Biochemist: The target is a RelE/StbE family type II toxin-antitoxin mRNA interferase toxin from the Parcubacteria group.

Target sequence: MKSILLHKHFEKRYSKLSKKIREAFKIRKNLFLEDMHSPTLGTHALNGKYKGYQSFNVTGNIRVVYKEEKEDIFLFVDIGTHPELYS

Starting minibinder sequence: MKEAVEYQTGRYQEFKKQFLALAKRKGKRTRAITAAEELAARFDEMAAELYRMVEEGASDDEIEAALQELKDSMLNFIDLIVEIEEE

The structures and effects we discuss are computed predictions, plausible but unverified by measurement.

In binder helix 3, Ile78 rests against target Glu11, Tyr14 and Ser15. How would Ile78→Val change engagement with the target?

Structural biologist: It is predicted to weaken engagement greatly, and the candidate has no reliable bound arrangement. Valine is one carbon shorter, so isoleucine's full reach is probably needed against this target helix.

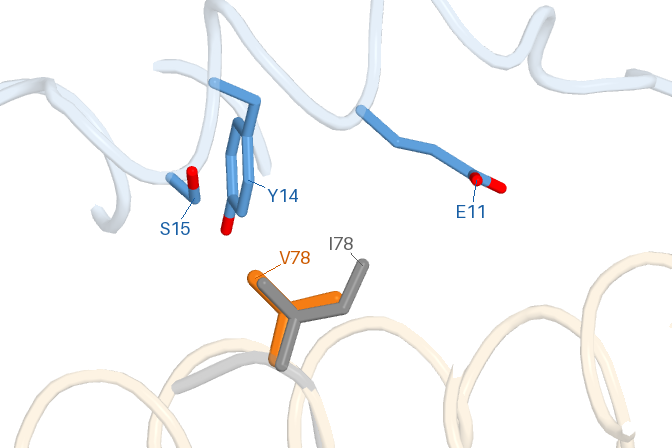
Ile78→Val beside target Glu11, Tyr14 and Ser15, with the old side chain gray, the new one orange and target residues blue. Here and below, any dashes link polar atoms that lie close in one sampled model; only those that persist from model to model count as bonds in the text.

Biochemist: A turn along, binder Val82 touches target Ser15 and Arg22. Would Val82→Thr make a stronger or a weaker candidate?

Structural biologist: Weaker, the prediction suggests, and its placement becomes uncertain. Threonine has a similar shape but trades a methyl for a hydroxyl, which may be costly to bury here.

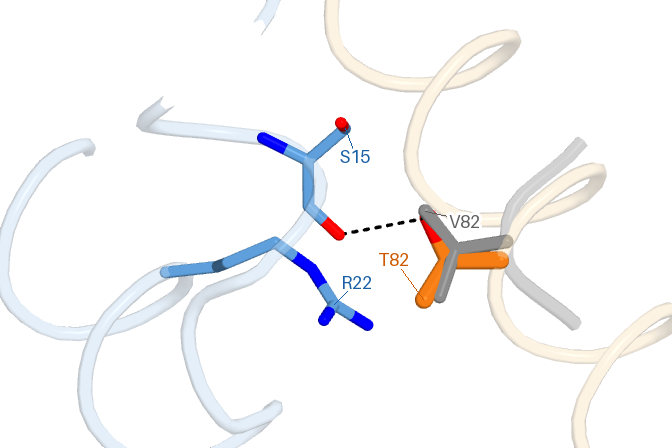
Val82→Thr beside target Ser15 and Arg22.

Biochemist: Phe15, in binder helix 1, lies against target Glu11. Could you help me understand how Phe15→Leu affects recognition?

Structural biologist: Predicted recognition improves, making this the current lead. Leucine only grazes target Glu11, so the contacts don't explain the gain. Perhaps the smaller side chain sits more comfortably among the binder's helices.

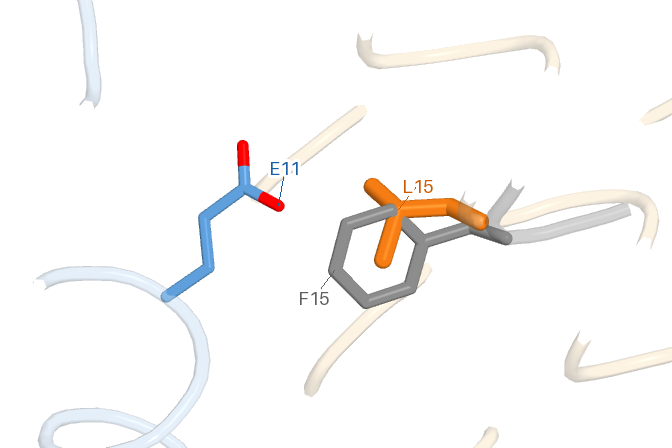
Phe15→Leu beside target Glu11.

Biochemist: On the same helix, binder Arg11 leans on target Lys8 and forms a salt bridge with target Glu11. Following Arg11→Gln, how does the candidate compare with the current lead?

Structural biologist: It is predicted to bind far worse, with no dependable position on the target. Glutamine is shorter and neutral, so losing the charge pair is a likely cause.

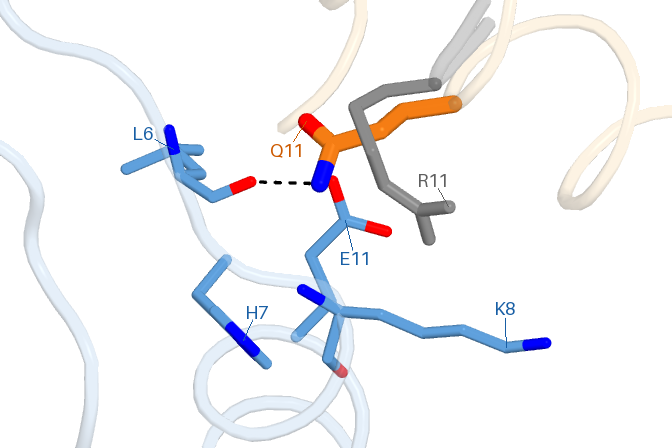
Arg11→Gln beside target Leu6, His7, Lys8 and Glu11.

Biochemist: Arg29 sits in a binder loop, with no lasting target contact. Does Arg29→Gln reduce affinity?

Structural biologist: No, predicted affinity increases, and the substitution joins Leu15 in the current lead. Glutamine makes no lasting contact either, though elsewhere binder Met74 now meets target Leu6. The effect is presumably indirect, and its cause is unclear.

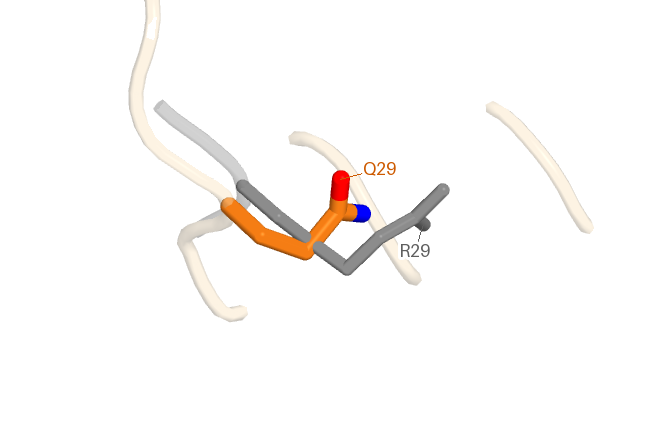
Arg29→Gln, with no target residue near enough to draw.

Biochemist: Tyr7, in binder helix 1, lies against target Leu5 and Leu6 and hydrogen-bonds to the latter's backbone. Would ordering Tyr7→Val give me a better binder than I have now?

Structural biologist: No, a much worse one is expected. Valine keeps no stable hold on the target. Binder Glu3 also loses its salt bridge to target Lys70, binder Gln8 its hydrogen bond to the target Leu6 backbone, and binder Arg11 its packing against target Glu11. Tyrosine's ring and hydroxyl probably anchor this helix to the target strand.

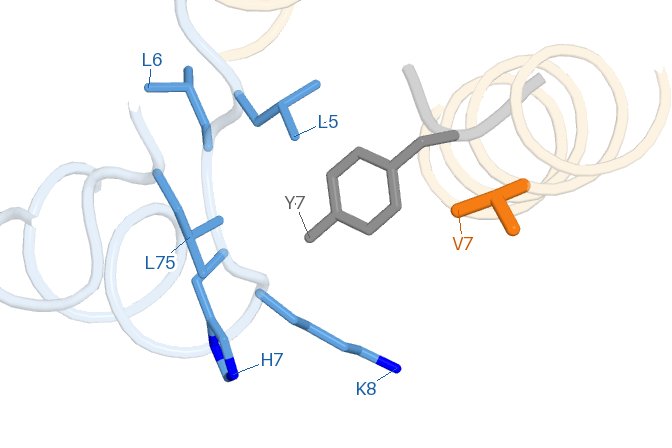
Tyr7→Val beside target Leu5, Leu6, His7, Lys8 and Leu75.

Biochemist: Met74, in binder helix 3, contacts target Leu6 and Glu11. How would Met74→Arg change engagement?

Structural biologist: It sharply weakens modelled engagement. Arginine forms a salt bridge with target Glu11, and binder Glu14 gains one with target Lys8. However, position 74 leaves target Leu6, binder Tyr7 loses its backbone hydrogen bond and its contact with target Leu5, and binder Glu3 parts from target Lys70. New charge pairs apparently cannot repay a disturbed fit along the strand.

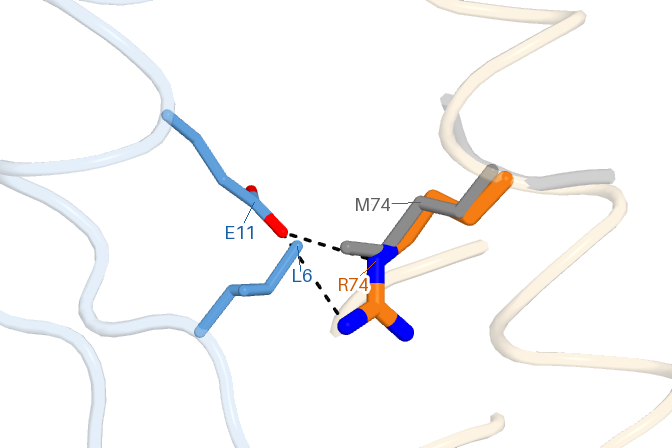
Met74→Arg beside target Leu6 and Glu11.

Biochemist: In the current lead, binder Arg11 touches target Lys8 and Glu11, pairing with the latter's charge. Would Arg11→His make a stronger or a weaker candidate?

Structural biologist: Much weaker, by the prediction. Histidine touches both residues but offers target Glu11 a hydrogen bond in place of the salt bridge. Although binder Glu14 gains a bridge to target Lys8, binder Tyr7 and Gln8 lose their bonds to the target Leu6 backbone. Taken with the glutamine result, this suggests that arginine's length and charge matter.

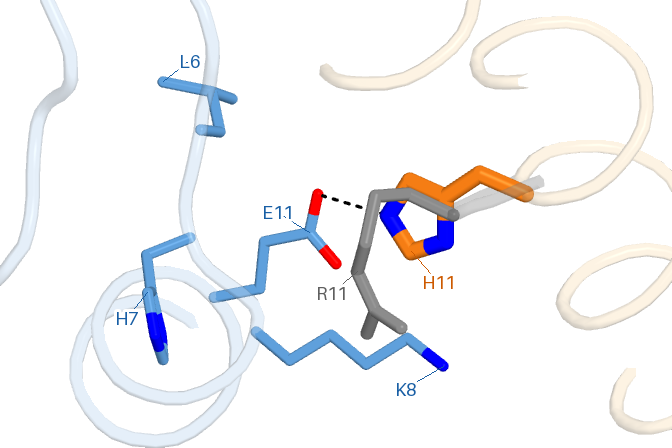
Arg11→His beside target Leu6, His7, Lys8 and Glu11.

Biochemist: Glu64, in binder helix 3, touches target Met1 and Ser3, hydrogen-bonding to the serine. I wonder what Glu64→Lys does to recognition.

Structural biologist: Predicted recognition improves greatly, and this becomes the current lead. Lysine loses that hydrogen bond but keeps both neighbours and reaches target Ile73. Binder Met1, Ala4 and Ala65 gain contacts with target Ile73, Leu5 and Met1, respectively. Meanwhile, binder Asp61 leaves target Met1, and binder Lys71 loses hydrogen bonds to target Ser3 and the Ile4 backbone. A positive charge may better suit the nearby target Glu71 and Asp72, although no salt bridge appears.

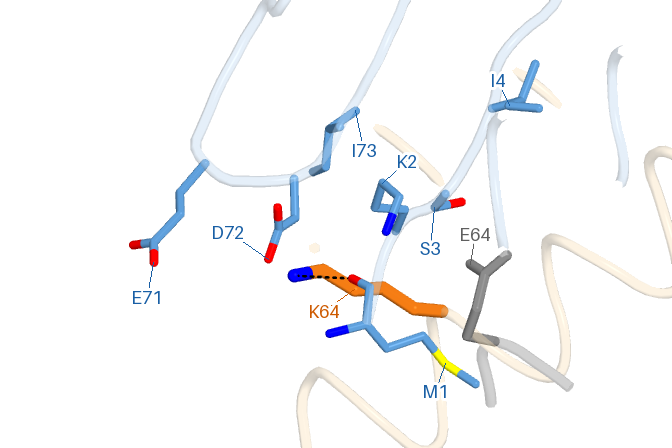
Glu64→Lys beside target Met1, Ser3, Glu71, Asp72 and Ile73.

Biochemist: Further along helix 3, binder Lys71 lies against target Ile4, Leu6 and Lys29, close to that lysine's like charge. Following Lys71→Val, how does binding compare with the current lead?

Structural biologist: It is predicted to be comparable, so lysine stays. Valine touches only target Leu6, while binder Asp61 and Gln68 settle against target Met1 and Leu33, respectively. These gains and the relief from repulsion may offset the lost packing.

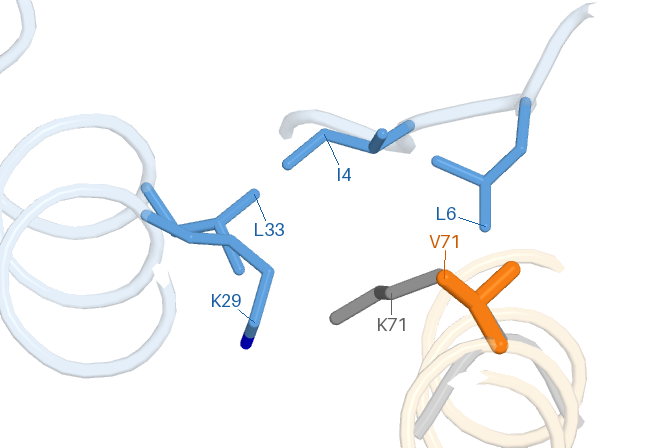
Lys71→Val beside target Ile4, Leu6, Lys29 and Leu33.

Biochemist: Ala4, in binder helix 1, touches target Leu5. Does Ala4→Glu reduce affinity?

Structural biologist: Yes, computed affinity decreases. Yet glutamate keeps target Leu5, reaches Ile73 and forms a salt bridge with Lys70. Elsewhere, binder Leu75 gains target Lys26, while binder Lys71 loses its packing against target Lys29. The contacts don't readily explain the decline, though partly burying a charge beside hydrophobic residues might.

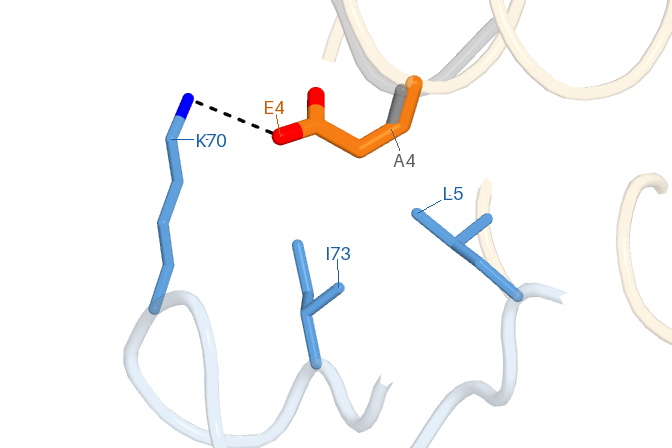
Ala4→Glu beside target Leu5, Lys70 and Ile73.

Biochemist: Gln68, in binder helix 3, just brushes target Met1, Lys2, Ser3 and Leu33. Would ordering Gln68→Tyr give me a better binder?

Structural biologist: No, the prediction is for a far worse one. Tyrosine presses against target Met1 and Leu33, but binder Met74 loses target Leu6. The bulky ring may shift the helix away from its fit further along.

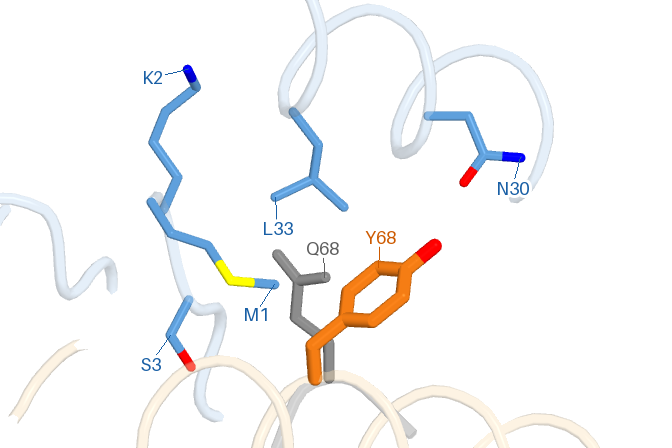
Gln68→Tyr beside target Met1, Lys2, Ser3, Asn30 and Leu33.

Biochemist: Binder Leu75, also in helix 3, nestles among target Leu6, Tyr14, Phe25 and Lys29. How would Leu75→Lys change engagement?

Structural biologist: Expected engagement weakens severely, and no trustworthy bound arrangement emerges. The substitution probably pushes a positive charge into a largely hydrophobic pocket already bordered by target lysines.

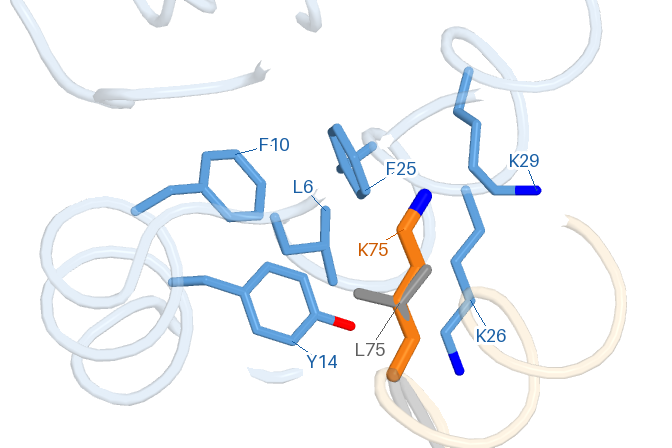
Leu75→Lys, overlaid on the current lead's pose, beside target Leu6, Phe10, Tyr14, Phe25, Lys26 and Lys29.

Biochemist: With binder Leu75 back in that pocket, would Leu75→Glu make a stronger or a weaker candidate?

Structural biologist: Weaker in predicted binding, though the drop is smaller than with lysine. Glutamate touches target Phe25 and Lys26 and forms a salt bridge with Lys29, but gives up Leu6 and Tyr14. Pairing with the positive rim seems to compensate only partly for the lost hydrophobic packing.

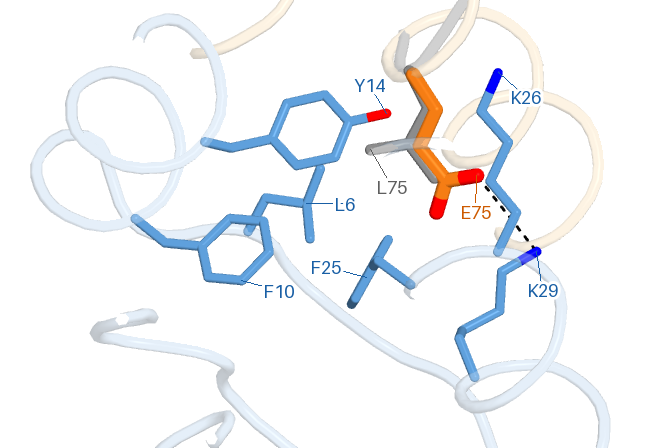
Leu75→Glu beside target Leu6, Phe10, Tyr14, Phe25, Lys26 and Lys29.

Biochemist: Binder Ala4 still rests on target Leu5. Could you help me understand the effect of Ala4→Val on recognition?

Structural biologist: Modelled recognition looks essentially the same, so alanine stays. Valine keeps target Leu5 and adds Ile73 without evident benefit. There seems to be room here, which suggests that glutamate's difficulty lies more in its charge.

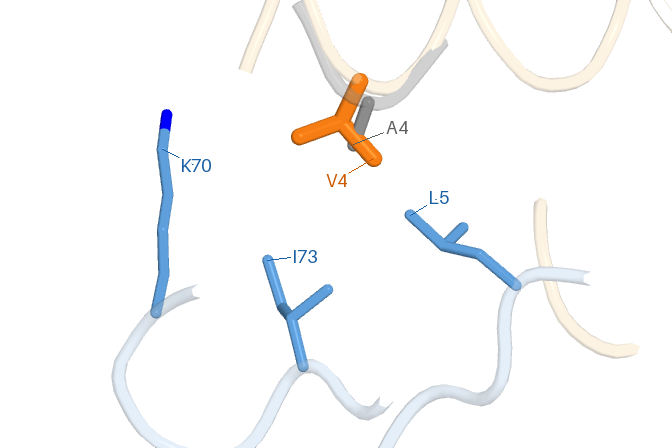
Ala4→Val beside target Leu5, Lys70 and Ile73.

Biochemist: Binder Lys64 lies against target Met1, Ser3 and Ile73. Following Lys64→Tyr, how does the candidate compare with the current lead?

Structural biologist: It is predicted to bind much worse. Tyrosine touches the same residues, although binder Met1 loses target Ile73. Since lysine outranks both glutamate and tyrosine, positive charge near the target's acidic loop plausibly matters more than packing alone.

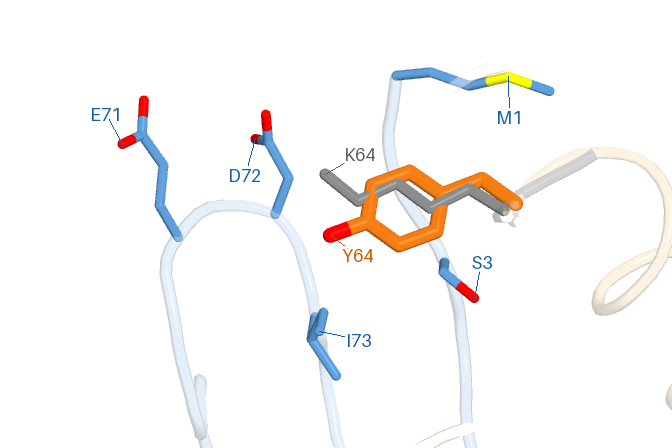
Lys64→Tyr beside target Met1, Ser3, Glu71, Asp72 and Ile73.

Biochemist: Which candidate ranks best overall?

Structural biologist: The one carrying Phe15→Leu, Arg29→Gln and Glu64→Lys. It is predicted to bind far better than the starting design, and its interface is modelled with confidence.

Its sequence: MKEAVEYQTGRYQELKKQFLALAKRKGKQTRAITAAEELAARFDEMAAELYRMVEEGASDDEIKAALQELKDSMLNFIDLIVEIEEE

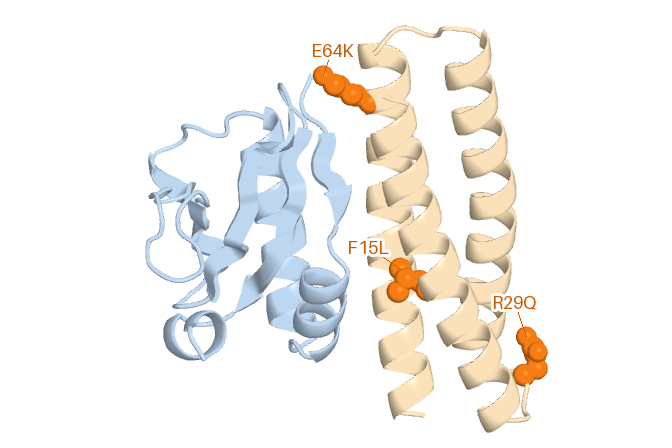
The whole final complex, with the target pale blue, the binder pale orange and side chains that differ from the start as orange spheres.

Biochemist: So what does this target want from a binder?

Structural biologist: The predictions favor a hydrophobic centre on binder helix 3. That means Leu75 in the pocket formed by target Leu6, Tyr14 and Phe25, with binder Met74 against target Leu6, and binder Ile78 and Val82 along the target's helices. Earlier on helix 3, they favor a long, positive side chain at 64, near target Ile73 and the acidic loop.

On binder helix 1, they favor Tyr7, whose ring and hydroxyl suit the target strand, and Arg11, which reaches the charge of target Glu11. Binder Gln8 also bonds to that strand's backbone, while binder Asp72, Asn76 and Asp79 meet the basic patch of target Arg22, Lys26 and Lys29, though no substitution tests their importance. Binder Leu15 and Gln29 are preferred despite little or no contact, and binder positions 4 and 71 tolerate valine.

On the binder, the predictions argue against arginine at 74, either charge at 75, shorter side chains at 7, 11 or 78, threonine at 82, glutamate at 4 or 64, and tyrosine at 64 or 68. An added salt bridge is unlikely to help if it costs the central packing or the hydrogen bonds to the target strand.